The target is a maltose acetyltransferase domain-containing protein from Corynebacterium macginleyi.

Target sequence: MDEQKPHDLQRYGTWERMTGGQWHLPGMGDIDKEHQRTFGLIGQFNDLHNTDKGQAQAILREILPEESHVPGAHAPLNMEYGCNIVCGEDVFINFGSSILAQAKVTFGDRVLIGPNCSFITVSHPVNDHAMCECGWEIAHSITVGRNTWGGAAN

Starting minibinder sequence: MRFYLYIYSPDPVSVELDRDDDDSLTATTTDSDGDTESAVLDLLDDGDRYAEFSNGTEVLISFTNN

Folding the sequences together gives this model.
């Protein structure tokens, strides 16, 4: 008889667990829906940025929640779960940057993000190979304080 | 040049990063009980910055990666 380890995706694959910083299993329900939504929209942003900047900004507005300001940005950008990204006033995000917001990512006012920066809220188990092979993830929210800048300078 | 921020913790936490007036980077963790801990990220030999917190949280920033 083979041993089976049950994985209850309906219990552990919820939006509330992912965004609340609990161990979770991605790949279904609202997690999958919001992942696809953001990927589709950021793809359109990247296609339009150099030919129709007004429409590209409108797409960023569509990605971001109502409480967020729309940052200045240079394509290309990579995003996951854009509804969990909140920007203050006068934020700028340079090209090649990635924001993976399984948990909330907040950029304070006047934050300047240089090229090719990555903000990754999600991780896998470090010392538990069985959990890693089963696909367990946990996410931790990130806040970048106002007037902070990131990039090449130490 | 890349900027990678990684956070590892066995428990729910949030992390705030602030650049101080002397260009040091301070990370402040907040756990699910609302308790906070702050640390200036140590500069490692390879140029990365790192702190380990008493609650088991680790914060790593890589400014260069090939």
């Amino acid at each position: 008889m083979d041993e089976q380890k049950p994985h209850d995706l309906q219990r552990y694959g919820t939006w509330e667990r992912m965004t609340g910083g609990q161990w979770h299993l991605p790949g279904m329900g609202d997690i999958d829906k919001e992942h696809q939504r953001t990927f589709g929209l950021i793809g359109q942003f990247n296609d339009l940025h150099n030919t129709d900047k007004g429409q590209a900004q409108a797409i960023l507005r569509e990605i971001l929640p109502e409480e967020s300001h729309v940052p200045g940005a240079h394509a290309p950008l990579n995003m996951e779960y854009g509804c969990n990204i909140v920007c203050g006033e006068d934020v700028f995000i340079n090209f090649g940057s990635s924001i993976l917001a399984q948990a909330k990512v907040t950029f304070g006012d006047r934050v300047l993000i240089g090229p090719n920066c990555s903000f990754i809220t999600v991780s896998h188990p470090v010392n538990d190979h069985a959990m890693c092979e089963c696909g367990w993830e946990i996410a931790h929210s990130i806040t970048v304080g106002r007037n902070t800048w990131g990039g090449a300078a130490n | 040049m890349r900027f990678y921020l990684y956070i590892y913790s066995p428990d729910p936490v949030s992390v705030e990063l602030d650049r101080d007036d002397d260009d040091s980077l301070t990370a402040t963790t907040t756990d699910s009980d609302g308790d906070t801990e702050s640390a200036v990220l140590d500069l490692l030999d390879d140029g990365d910055r790192y702190a380990e917190f008493s609650n088991g949280t680790e914060v790593l920033i890589s400014f260069t990666n090939n």

All structures and binding outcomes described here are computed predictions, not measurements.

Round 1 applies Y6W/D11T to the starting design, the first parent, and the pair is predicted to be neutral. It enlarges an aromatic side chain in the binder's first strand and removes a negative charge from the loop that follows. Neither design can be placed reliably on the target, so there are no contacts to compare, and the parent is kept.

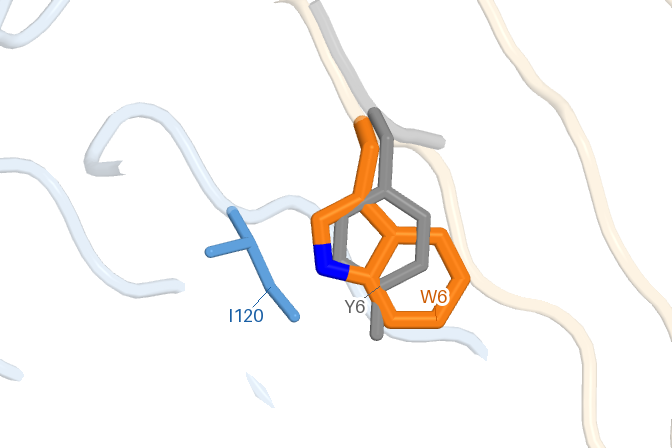
Y6W near target Ile120, with the old side chain in gray, the new one in orange and the target in blue. The close-ups each come from a single predicted structure, whose polar contacts are dashed; some don't hold up in repeat predictions, and the text doesn't count them.

Round 2 tries E16T in the second strand, with little predicted effect on binding. Threonine is shorter than glutamate, uncharged and well suited to strands, and here it rests against target Thr143. That contact brings no clear advantage, and the mutation is not carried forward.

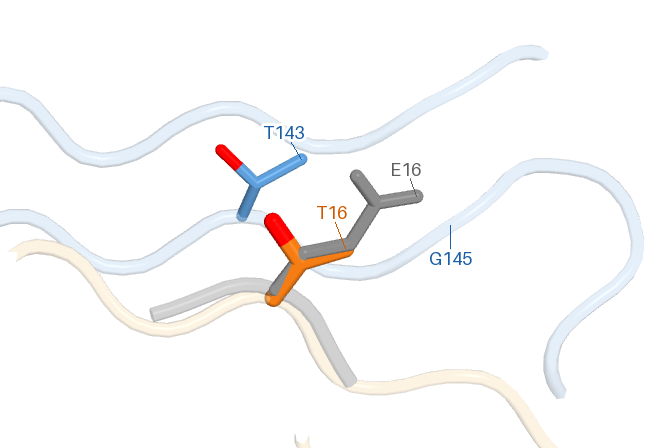
E16T beside target Thr143 and Gly145.

In round 3, I7V is predicted to be neutral. This first-strand side chain loses a carbon but stays branched and hydrophobic. The binder's position is uncertain before and after, so the result says little about what this site prefers.

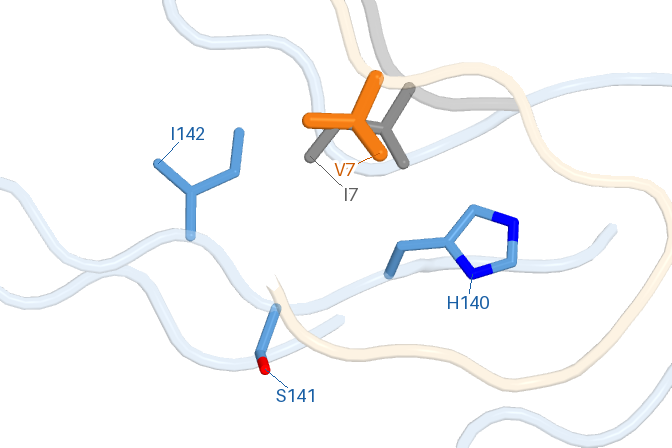
I7V with target His140, Ser141 and Ile142.

Round 4 combines P12Q/V13Y/E16Q and is predicted to impair binding. The binder's loop trades a rigid proline for glutamine and a small valine for a bulky ring, while the second strand loses a charge. With no dependable placement for either design, contacts cannot explain the decline.

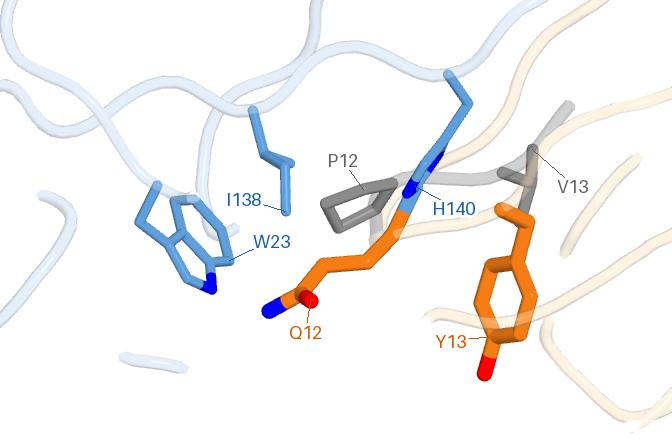
P12Q and V13Y near target Trp23, Ile138 and His140, with the old binder laid onto the new pose.

The mutations of round 5, I7H/S9Q, are predicted to be deleterious. A polar ring replaces a hydrophobic side chain in the first strand, and a longer polar side chain enters the loop. How the binder sits remains unresolved, as does the cause, and the starting design is still the parent.

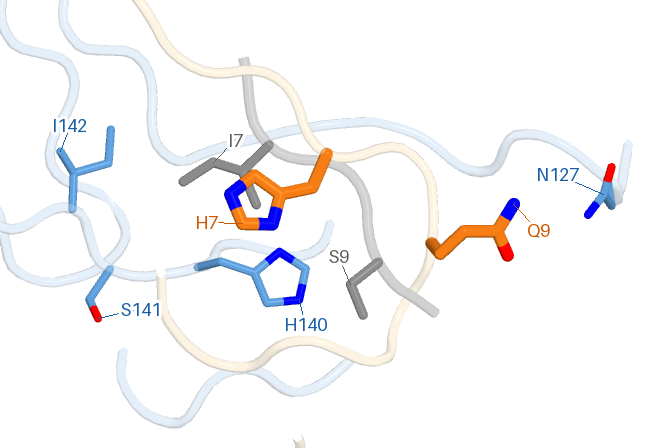
I7H and S9Q with target Asn127, His140, Ser141 and Ile142.

Round 6 makes the loop mutation D11Y, which is predicted to improve binding. The binder now settles into a defined position, with a backbone hydrogen bond from its Tyr11 to target His140. A backbone bond does not require tyrosine, so the ring may act indirectly, perhaps by favoring a suitable loop shape. Removing the charge may not be enough, since threonine here was part of a neutral pair in round 1. The D11Y variant becomes the parent.

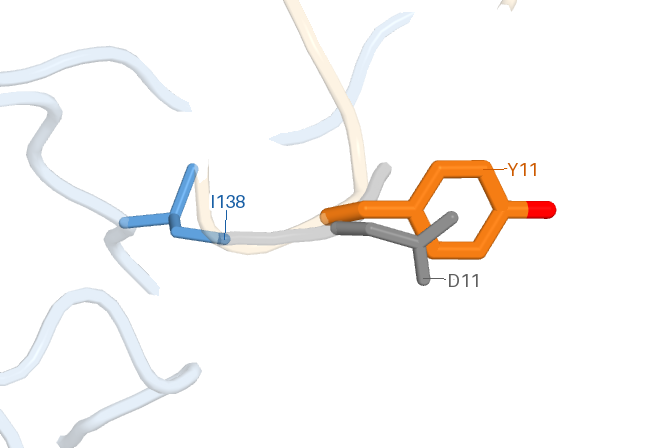
D11Y beside target Ile138.

In round 7, Y4W/P10R/L25A is predicted to impair binding severely. In the parent, binder Tyr4 lies against target Ser118, and binder Pro10 makes a backbone hydrogen bond to target Trp23. Leu25, in the binder's third strand, has no consistent target contact. The variant loses its defined position, which could reflect extra bulk at position 4, an altered loop or a less well packed binder.

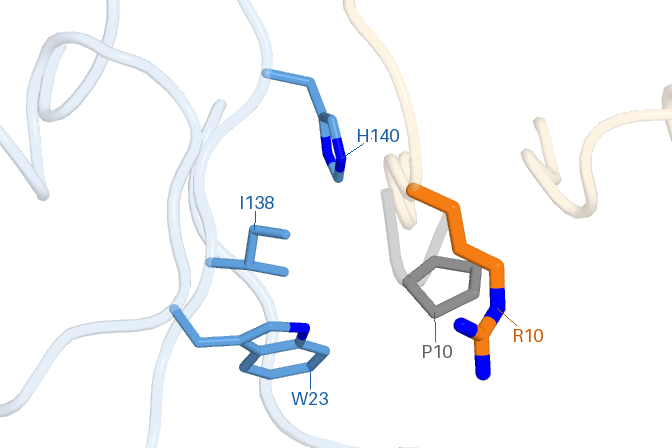
P10R near target Trp23, Ile138 and His140, with the variant laid onto the parent's pose.

Round 8 changes the first strand with Y4F/L5F/I7T, a set predicted to be strongly deleterious. The parent's Leu5 pairs its backbone with target Ser118 and Ile120, as neighboring strands do in a sheet, while its side chain meets target Phe119 and Ile142. Binder Ile7 touches the same Ile142 and target His140. The variant has no reliable placement. A larger ring at position 5 and a polar group at position 7 may fit this largely hydrophobic patch poorly, though neither is tested alone.

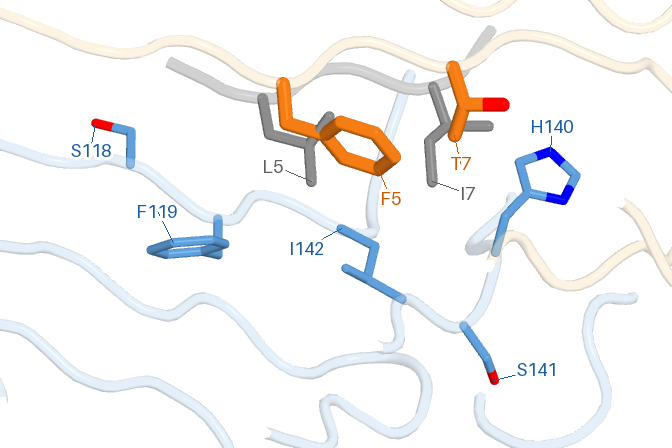
L5F and I7T with target Ser118, Phe119, His140 and Ile142.

For I7P/R19V, in round 9, the prediction is a large loss of binding. Proline lacks the backbone amide hydrogen and tends to break strands, making it a plausible liability where binder Ile7 meets target His140 and Ile142. In the second strand, binder Arg19 lies against target Trp149 and hydrogen bonds to its backbone, a bond that a valine side chain cannot make. Either change could explain why the variant no longer docks in a defined way.

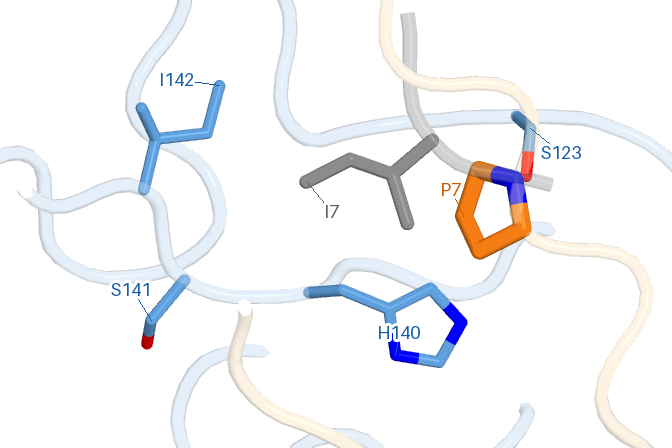
I7P among target Ser123, His140, Ser141 and Ile142.

Round 10 introduces V13H/F63L and is predicted to be highly deleterious. The parent's loop residue Val13 rests on target His140, whereas its Phe63, in the seventh strand, only grazes target Ala152. The variant's position is uncertain. Histidine may be too large or polar for the valine's place, or the loss of the phenylalanine ring may disturb the binder's own packing.

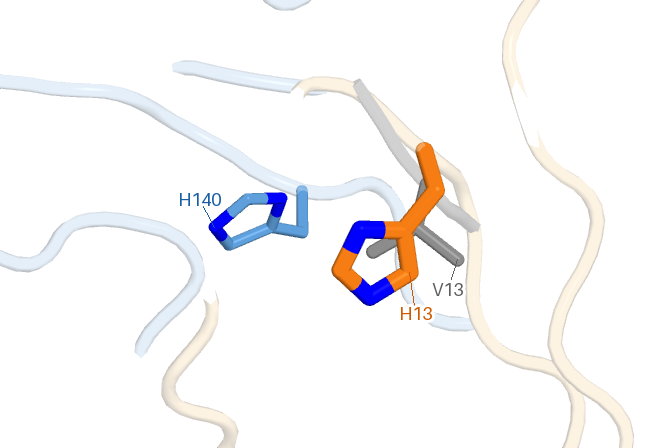
V13H beside target His140.

Round 11 returns to E16T, now on the parent carrying Tyr11, and it is again predicted to be neutral. Glutamate and threonine both contact target Thr143, suggesting that this contact needs neither the charge nor the longer side chain. Binder Phe63 gains a contact with target Asn154 without evident benefit, and the parent is unchanged.

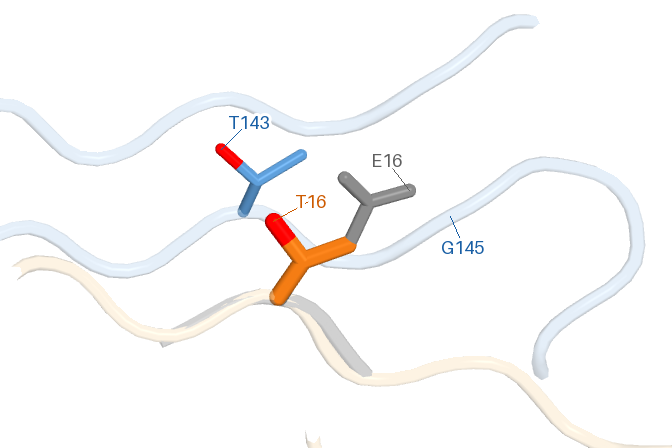
E16T with target Thr143 and Gly145.

In round 12, F3I/Y4M/R19D is predicted to impair binding greatly. The parent's Phe3 pairs its backbone with target Asn116 and Ser118 and packs against target Cys117, Phe119 and Gly151. The mutations remove both this ring and that of binder Tyr4, and put a short acid in place of the long arginine that reaches target Trp149. No trustworthy placement remains, and the loss cannot be assigned to any one change.

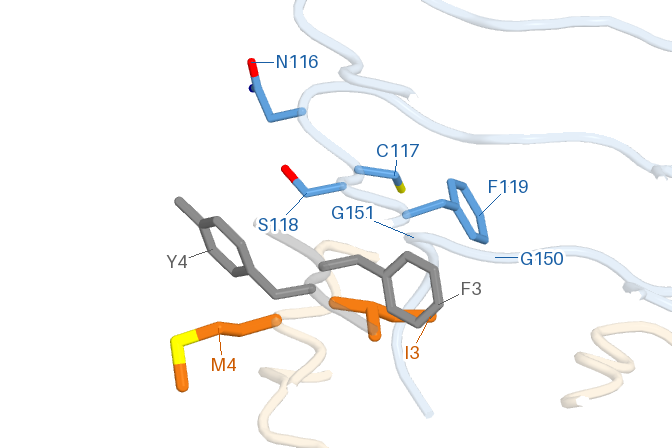
F3I and Y4M near target Asn116, Cys117, Ser118, Phe119 and Gly151, with the variant laid onto the parent's pose.

Round 13 tests V13R/S14A, which is predicted to be strongly deleterious. A long, charged side chain replaces the valine against target His140, and binder Ser14, which touches target Ser141 at the start of the second strand, loses its hydroxyl. The binder again has no settled position. Tyrosine, histidine and arginine at position 13 have all appeared in poorer variants, hinting that a compact side chain fits best, although each came with other mutations.

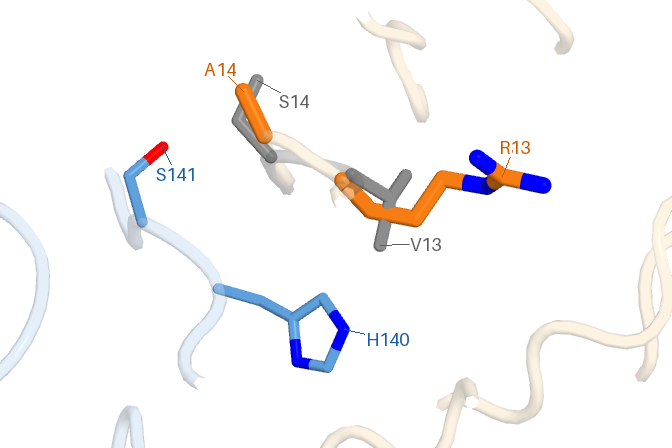
V13R and S14A beside target His140 and Ser141.

Round 14 pairs Y4F/L25E and is predicted to impair binding. Binder Phe4 keeps the contact with target Ser118, so that packing does not need the tyrosine hydroxyl. Binder Glu25 now reaches target Trp149, and binder Tyr8 picks up target Val126. However, target Ile120 loses both its backbone hydrogen bond with binder Leu5 and its contact with binder Tyr6. The added contacts apparently fail to make up for a looser first strand.

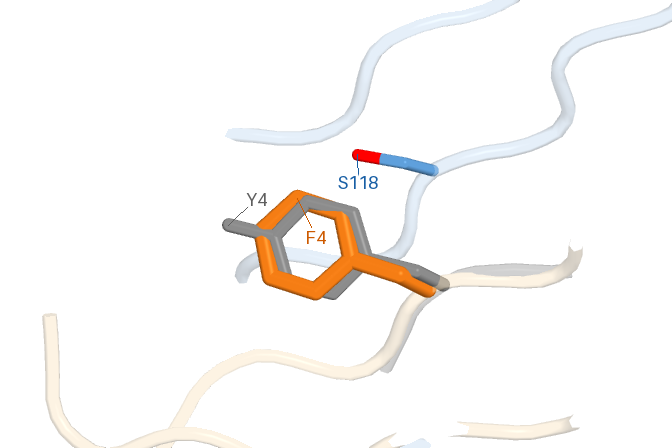
Y4F next to target Ser118.

In round 15, F3M/E16T is predicted to improve binding greatly. Binder Met3 retains the backbone pairing with target Asn116 and Ser118 and the packing against target Cys117 and Phe119, but no longer touches target Gly151. Binder Thr16 stays on target Thr143, and binder Val13 gains a backbone hydrogen bond to target His140.

Because E16T alone was neutral on this same parent, the gain points to F3M, by itself or together with the threonine. Flexible methionine may fit the hydrophobic surface more easily than a rigid ring, though the modest contact changes do not fully explain so large an effect. Both mutations pass into the new parent.

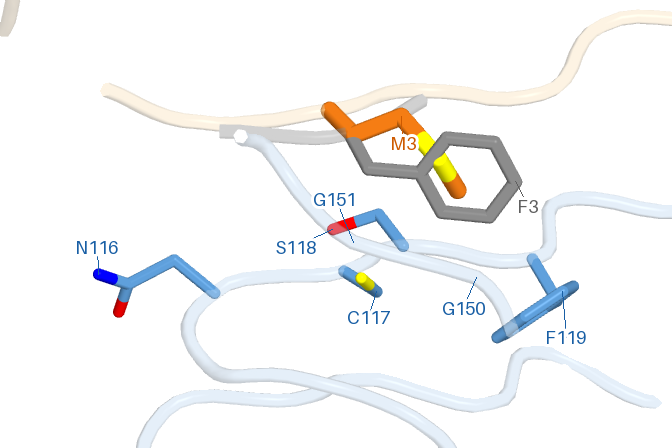
F3M with target Asn116, Cys117, Ser118, Phe119, Gly150 and Gly151.

Round 16 makes the single mutation L5H, predicted to be deleterious. Binder His5 preserves the backbone pairing and the contact with target Phe119, and even adds a hydrogen bond to the backbone of target Ser118, but it loses target Ile142. Elsewhere, binder Met3 shifts from target Phe119 to Gly151, binder Met1 leaves target Ala152, and binder Val13 loses its bond to target His140. New contacts from binder Arg2 to target Ser118 and from binder Tyr4 to target Ile120 do not compensate. Leucine's hydrophobic fit seems to be worth more here than an extra polar bond, and it stays in the parent.

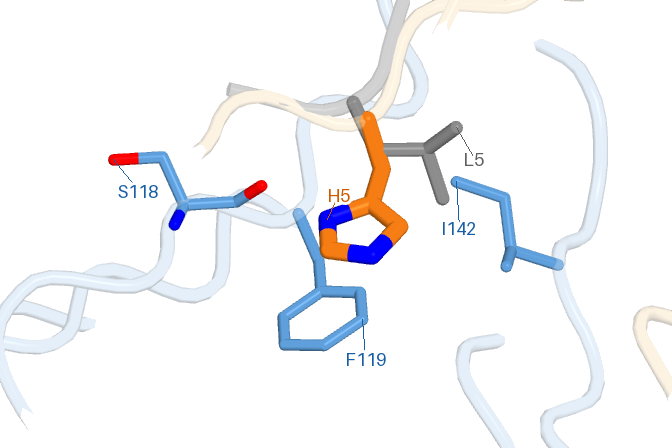
L5H among target Ser118, Phe119 and Ile142.

Round 17 brings P10D/D48N/R49K, and the set is predicted to be beneficial. Binder Asp10 keeps the loop's backbone hydrogen bond to target Trp23 and now packs against that residue too. In the binder's sixth strand, Lys49 hydrogen bonds to the backbone of target Asn154, which the arginine only brushed, while binder position 48 has no lasting target contact either way. The gain may come from either closer interaction or from both. All three mutations are carried forward.

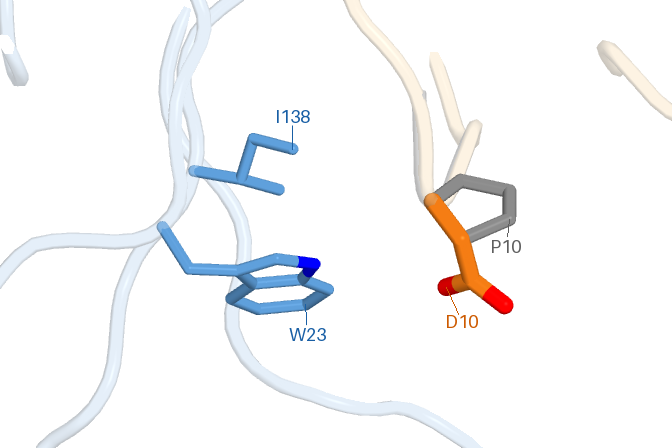
P10D beside target Trp23 and Ile138.

In round 18, M3I/S9G/R19L is predicted to impair binding. Binder Ile3 holds the backbone pairing and target Cys117 but misses target Phe119, perhaps because it is shorter than methionine. In the loop, binder Gly9 keeps its backbone bond to target His140 but has no side chain to pack there. Binder Leu19 merely touches target Thr148, giving up the hydrogen bonds to target Thr148 and Trp149 and the packing on that tryptophan. Binder Met1 also parts from target Ala152, and binder Val13 from target His140. Each mutated site loses something, so the cost may be shared, and the parent is kept.

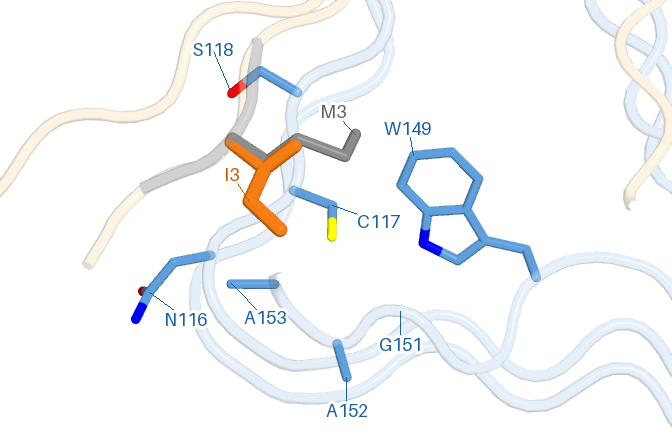
M3I with target Asn116, Cys117, Ser118, Trp149, Gly151 and Ala152.

The best design is the one from round 17. It carries F3M/P10D/D11Y/E16T/D48N/R49K, has a confidently modelled interface and is predicted to bind far better than the start.

Final sequence: MRMYLYIYSDYPVSVTLDRDDDDSLTATTTDSDGDTESAVLDLLDDGNKYAEFSNGTEVLISFTNN

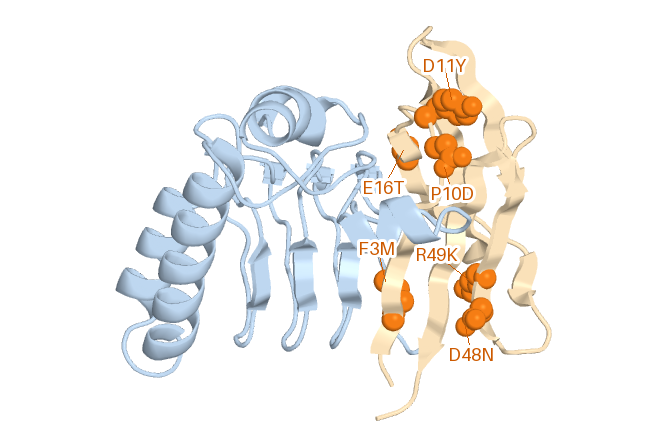
The whole final complex, with the target in pale blue, the binder in pale orange and the side chains that differ from the start as orange spheres.

For this target, the predictions favor a binder that pairs two strands with the target's backbone. Binder positions 3 and 5 bond to target Asn116, Ser118 and Ile120, while binder Val15 and Leu17 bond to target Ser141, Thr143 and Gly145. Hydrophobic side chains accompany this pairing: flexible methionine at position 3 against target Cys117 and Phe119, leucine at 5 spanning target Phe119 and Ile142, and isoleucine at 7 against target His140 and Ile142. Position 16 accepts either glutamate or threonine.

In the connecting loop, the favored design has tyrosine at 11, with a small serine at 9 and a compact valine at 13, all engaging target His140, and aspartate at 10 against target Trp23. Long, basic side chains at 19 and 49 reach the backbone of target Trp149 and Asn154, respectively. The evidence is most direct for binder Tyr11, Leu5 and Met3, while the other preferences rest on contacts and combined mutations.

The predictions disfavor histidine at position 5 and, less certainly, proline or polar residues at 7, bulky residues at 13 and shorter replacements for the arginine at 19. They also argue against adding a contact at the expense of the strand pairing or the hydrophobic packing beside it.